Researcher: The target is the enamine deaminase RidA from Pseudomonadota: MKKEVVHTSKAAVTGAPLSQAIKLGNLVFCSGCSPRDPKQGNKVVEGGFREQCTQAMENLKAVLEAAGSGFPHCLKATCYIVNIDENLPILNEIWVTYFGKDLPARTALGVLKLRENYMLEVEATAYVP

The starting design is a 63-residue minibinder: MAEKRREIVRLDDGDPSILVDLDEDDVDDPEVEREIEAILARLSPEARAEAERKLAEAFRRLR

Predicted starting complex, target first:
Amino acid sequence: MKKEVVHTSKAAVTGAPLSQAIKLGNLVFCSGCSPRDPKQGNKVVEGGFREQCTQAMENLKAVLEAAGSGFPHCLKATCYIVNIDENLPILNEIWVTYFGKDLPARTALGVLKLRENYMLEVEATAYVP
Amino acid sequence: MAEKRREIVRLDDGDPSILVDLDEDDVDDPEVEREIEAILARLSPEARAEAERKLAEAFRRLR
Repeated sequence: MKKEVVHTSKAAVTGAPLSQAIKLGNLVFCSGCSPRDPKQGNKVVEGGFREQCTQAMENLKAVLEAAGSGFPHCLKATCYIVNIDENLPILNEIWVTYFGKDLPARTALGVLKLRENYMLEVEATAYVP
Repeated sequence: MAEKRREIVRLDDGDPSILVDLDEDDVDDPEVEREIEAILARLSPEARAEAERKLAEAFRRLR
């Protein structure tokens, strides 16, 4: 099997040394998606956790779709959350609007700090149906 | 019927291949052009020439 690099301008693009996702066969391994807005110069969105979470999920959506996958095909997701006690309920509210009934396996953990003023990052592993 | 048309372009220069996702909004976008050039700059001359043909064809279909 030969791995493939996924690139899309529909998700945030940074100068960090990473690929947005790697495909191997029908498996998709996504980098942590940040709250940067690809339509606003890849800047972190203004606002609080709700705005940042929505943008991170939109970036994940774009990367998954570029790989030929989507939220119904996510297997595992990991959420890194600043101030998790306050923000996990907001994440859960937004999460179900994207995953609906097709919930992936999930780890959510609190972290002291992420890059810049990120309040979350979300990574996923998925498959191509 | 309001869905944007899209193209997935496979660029091959050994391992790994690169899948570039494009849609109608990417046509003539300077930021997308810079991103694509960064990808092309890493390819061998032969792979770059083929990638440029594939990308031009994809952009033509998106116009």

How does it sit?

Modeller: The structures and outcomes here are all computed predictions, plausible but untested by experiment. The binder's second strand pairs with a strand near the target's N-terminus, with backbone hydrogen bonds from binder Ser17, Leu19 and Asp21 to target Val5 and His7. Binder Asp23 and Asp26 form salt bridges with target Lys10, and the binder's first helix lies against target His7. This design is our first template, and any variant that outranks the template replaces it.

Researcher: The first round is I18V. Binder Ile18, in the second strand, rests against target Val5. Will the target be bound less tightly?

Modeller: Yes, less tightly, by prediction. The variant has no reliable placement on the target. Valine suits strands but is a carbon shorter, so it may fill this spot less well.

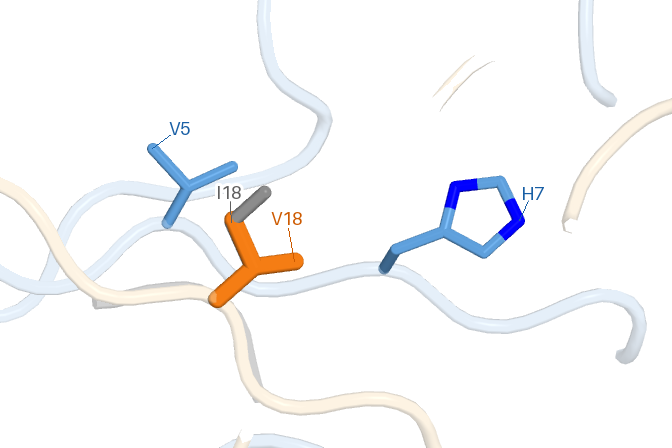
I18V near target Val5 and His7, with the old side chain gray, the new one orange and target residues blue. The close-ups each come from a single predicted structure, whose polar contacts are dashed; a bond that most other predictions lack is treated as absent in the text.

Researcher: Binder Gly14, in the loop before that strand, has no consistent target contact. Does G14A raise, lower or preserve binding?

Modeller: It is predicted to lower it sharply, leaving the docking uncertain. Glycine can adopt backbone angles that alanine finds costly, and this turn may need them.

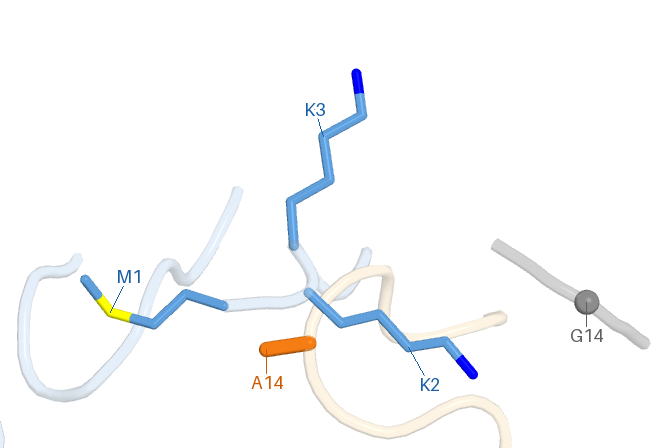
G14A laid onto the template's pose, with target Met1, Lys2 and Lys3.

Researcher: Next in the loop, binder Asp15 leans on target Lys2. What is the expected effect of D15W?

Modeller: It is expected to diminish binding greatly, and no dependable pose emerges. Aspartate often stabilizes turns and suits nearby lysines, and a bulky, neutral ring may give up both advantages.

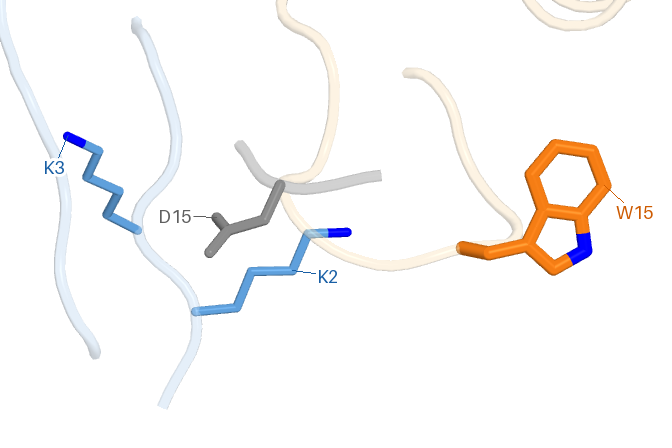
D15W laid onto the template's pose, with target Lys2 and Lys3.

Researcher: Binder Leu19 pairs with target Val5 and His7 through its backbone and touches target Glu4 and Lys23. With L19H as the only difference, would binding stay the same?

Modeller: No, predicted binding falls steeply, and the complex is poorly defined. Leucine probably covers the nonpolar stems of those charged side chains better than a polar ring can.

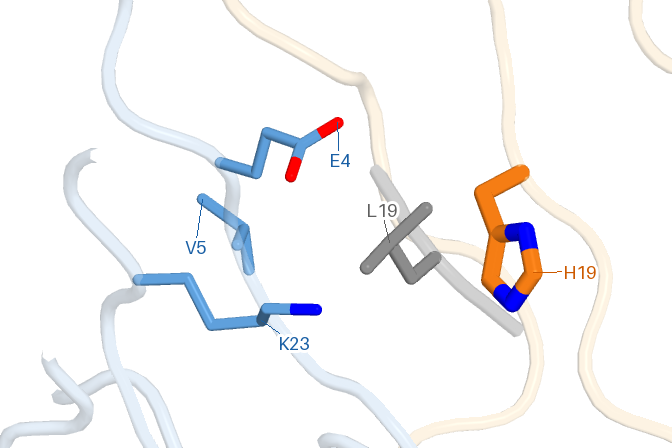
L19H laid onto the template's pose, with target Glu4, Val5 and Lys23.

Researcher: Binder Val32, in the first helix, only grazes target Ser9. What's the outcome of V32E?

Modeller: A large predicted reduction, with no trustworthy pose. Such a faint contact hardly explains that. Perhaps a charge here disturbs how the helix sits on the rest of the binder.

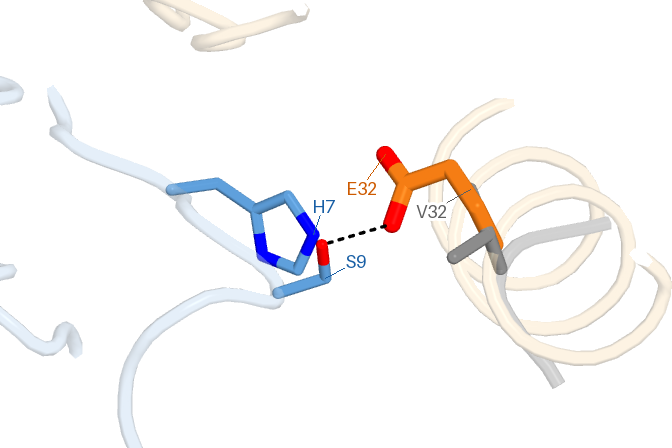
V32E with target His7 and Ser9.

Researcher: Binder Pro16 begins the second strand, against target Lys3 and Val5. Tell me whether P16W affects binding.

Modeller: It seems to: predicted binding improves, and this becomes the template. Trp16 touches the same residues. Binder Ser17 gains a backbone hydrogen bond to target Lys3, and binder Arg42 a hydrogen bond to target Ser19. Meanwhile target Lys2 loses binder Asp15 and has the like-charged binder Arg10 nearby. Replacing proline probably lets the strand pairing extend, while the ring offers a broad packing surface.

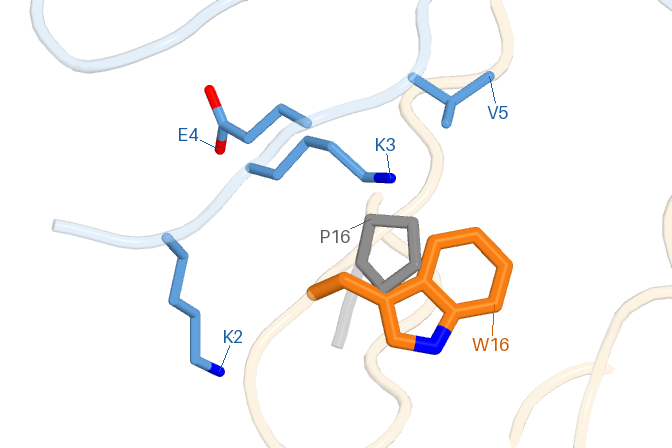
P16W with target Lys2, Lys3, Glu4 and Val5.

Researcher: Back to binder Val32 and its faint contact with target Ser9. Will the target be bound less tightly after V32Y?

Modeller: Yes, the prediction is for looser binding, even though Tyr32 settles against Ser9. Together with the glutamate result, that suggests a compact, nonpolar residue fits best here.

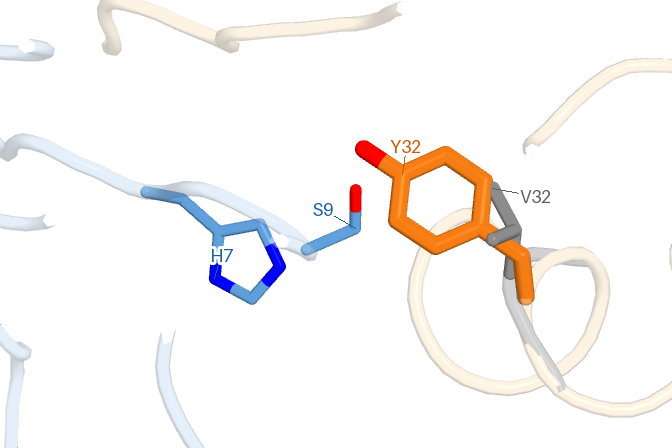
V32Y with target His7 and Ser9.

Researcher: Does I18D raise, lower or preserve binding, given that binder Ile18 lies on target Val5?

Modeller: It lowers predicted binding substantially. Asp18 leaves Val5 to touch and hydrogen-bond with target His7. Binder Glu35 loses its hydrogen bond and packing with that histidine, and binder Glu31 its hydrogen bond to target Asn42. The aspartate seems to compete with the helix while leaving a nonpolar patch uncovered.

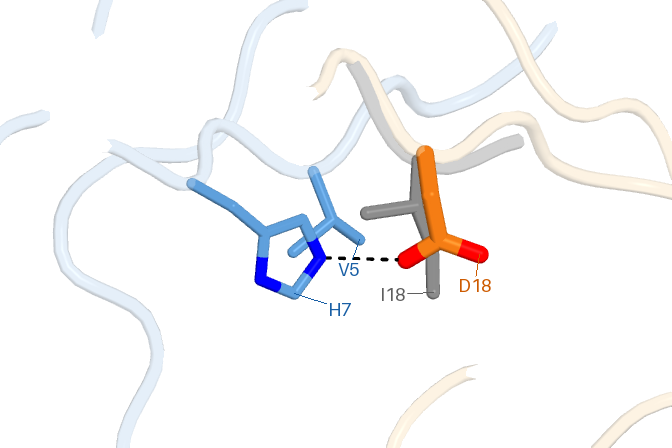
I18D with target Val5 and His7.

Researcher: Now I18V on the Trp16 template, where Ile18 still meets target Val5. What effect is expected?

Modeller: It is expected to diminish binding. Val18 keeps the Val5 contact, but binder Trp16 comes off target Lys3, and binder Arg42 loses its bond to target Ser19. Isoleucine's extra bulk may help seat its neighbours.

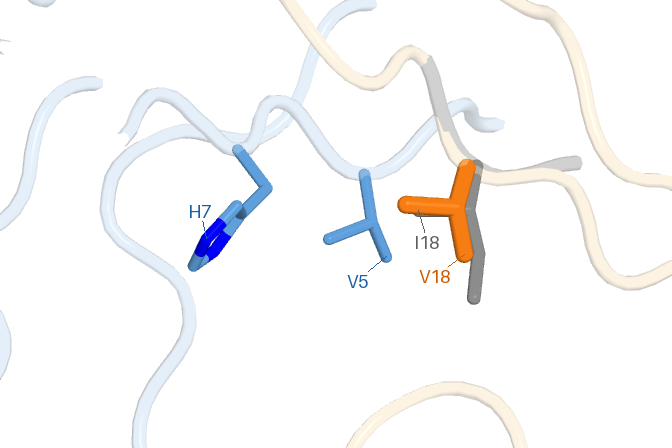
I18V with target Val5 and His7.

Researcher: Binder Ile39, in the first helix, presses on target His7. If I39L were the only difference, would binding remain the same?

Modeller: No, it is predicted to increase, so Leu39 joins the template. It also presses on His7, so the contacts don't explain the gain. Leucine generally favors helices more than isoleucine does, and its shape may fit the ring better.

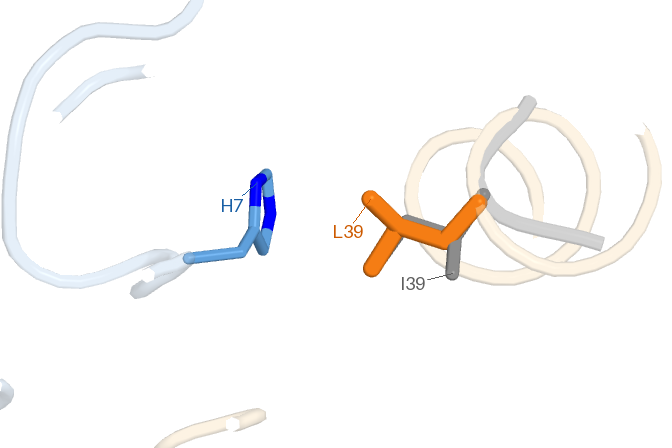
I39L with target His7.

Researcher: What's the outcome of L39H, replacing that leucine beside target His7?

Modeller: A large reduction in modelled binding. His39 keeps the contact and adds a hydrogen bond to His7. That bond apparently cannot repay the cost of putting a polar ring where a hydrocarbon side chain sat.

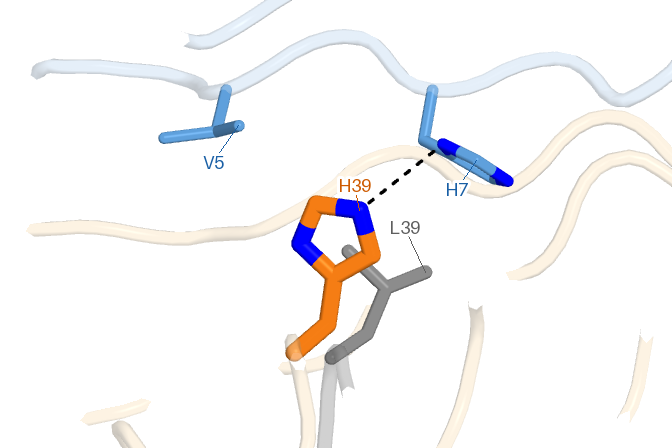
L39H with target Val5 and His7.

Researcher: Binder Glu35, a helical turn away, hydrogen-bonds to target His7 and lies against it and target Val13. Tell me whether E35Q affects binding.

Modeller: It seems to: computed binding improves, and the substitution is carried forward. Gln35 retains those contacts and also reaches target Ser9. A neutral amide is probably cheaper to bury than a carboxylate, and it can still bond to the histidine.

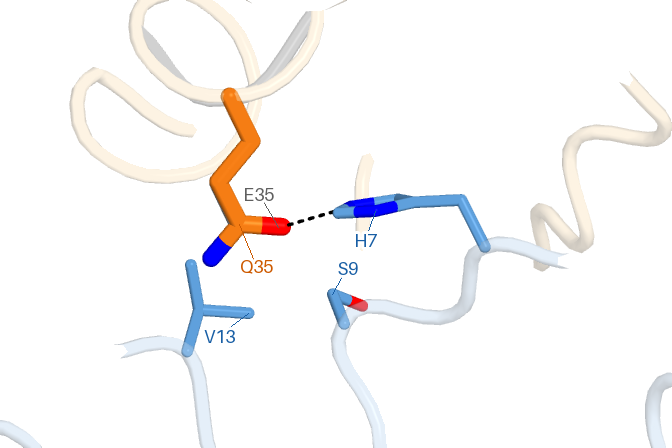
E35Q with target His7, Ser9 and Val13.

Researcher: Binder Ser17 makes backbone hydrogen bonds with target Lys3 and Val5. Will the target be bound less tightly after S17Q?

Modeller: Yes, less tightly, according to the prediction. Gln17 keeps the pairing and adds packing and a hydrogen bond with target Glu4. Binder Arg10 is no longer close to target Lys2, but binder Leu19 loses contact with target Glu4 and Lys23. The longer side chain may crowd out that leucine's packing.

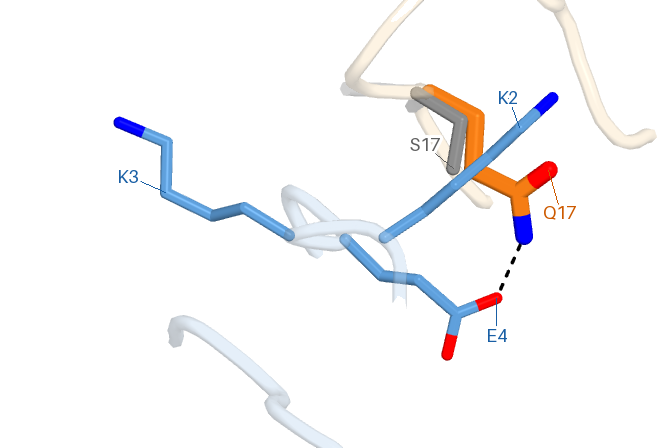
S17Q with target Lys2, Lys3 and Glu4.

Researcher: Binder Arg10, in the first strand, forms a salt bridge with target Glu4 and lies near the positive target Lys2. Does R10D raise, lower or preserve binding?

Modeller: It roughly preserves predicted binding, and the template stands. Asp10 sits near the like-charged Glu4, and binder Gly14 loses a backbone hydrogen bond that the template makes to Lys2. Relief from the repulsion with Lys2 may offset these costs.

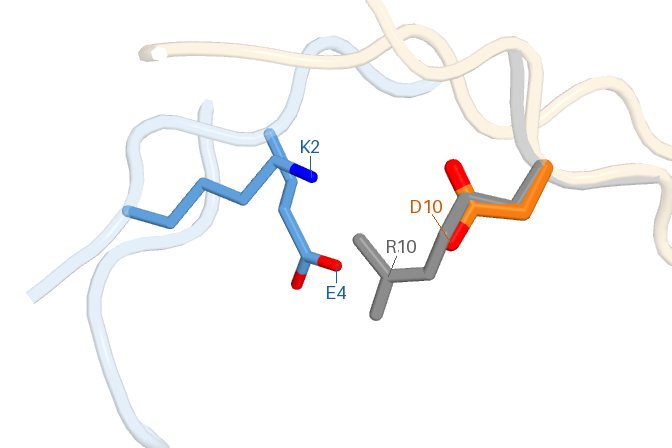
R10D with target Lys2 and Glu4.

Researcher: What is the expected effect of R10I, which puts a nonpolar residue in place of that arginine near target Lys2 and Glu4?

Modeller: It is expected to have no real effect, so Arg10 stays. Ile10 just brushes Glu4, binder Ser17 picks up a hydrogen bond to Glu4, and binder Leu19 slips off target Lys23. With positive, negative and nonpolar residues faring alike, the salt bridge seems to add little overall.

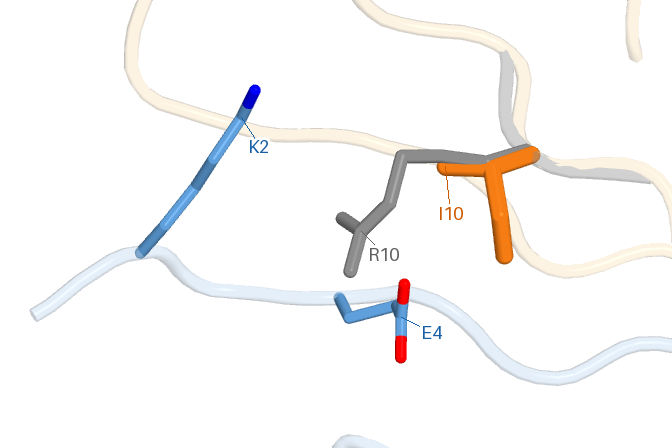
R10I with target Lys2 and Glu4.

Researcher: Consider binder Ser17 again, paired with target Lys3 and Val5. If S17M were the only difference, would binding remain the same?

Modeller: No, it is predicted to decrease heavily, with no convincing pose. As with glutamine, a long side chain may be hard to accommodate, and methionine also lacks a good polar group for Glu4.

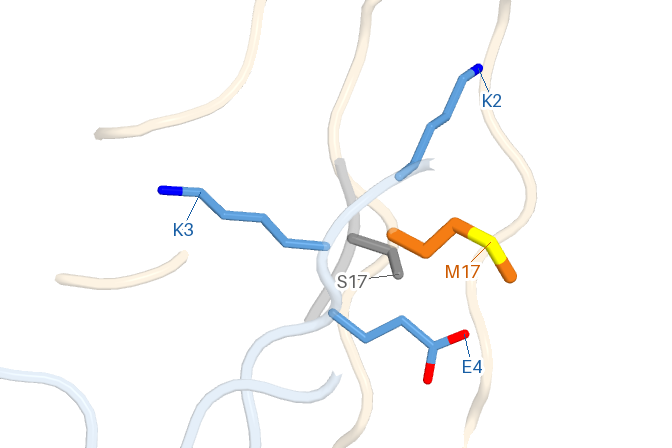
S17M with target Lys2, Lys3 and Glu4.

Researcher: Which design comes out best, and what does this target want?

Modeller: The best carries P16W/E35Q/I39L. It has a confidently modelled interface and is predicted to bind far better than the start. Its sequence is: MAEKRREIVRLDDGDWSILVDLDEDDVDDPEVERQIEALLARLSPEARAEAERKLAEAFRRLR

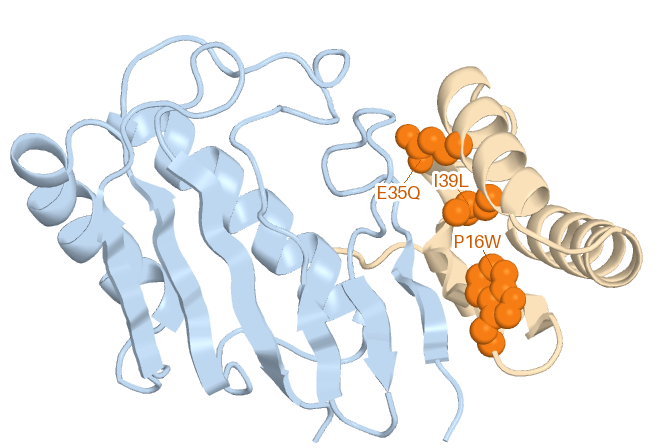
The whole final complex, with the target pale blue, the binder pale orange and side chains that differ from the start as orange spheres.

Modeller: The predictions favor a binder strand paired along the target from Lys3 to His7. On that strand they favor tryptophan over proline at 16, a small serine at 17, isoleucine at 18 against target Val5, and leucine at 19 against target Glu4 and Lys23. Beside target His7, they favor a helix offering a neutral hydrogen-bonding glutamine at 35 and a nonpolar leucine at 39. Binder Asp21, Asp23 and Asp26 make polar contacts along target Thr8 to Lys10, though no round tests them. Binder position 10 appears tolerant.

The predictions argue for keeping binder Gly14 and Asp15 in the turn and a compact Val32 in the helix. They disfavor long side chains at 17, smaller ones at 18, and polar replacements at 18, 19 and 39. A new hydrogen bond is not enough on its own: Asp18, His39 and Gln17 each make one, and each is predicted to weaken binding.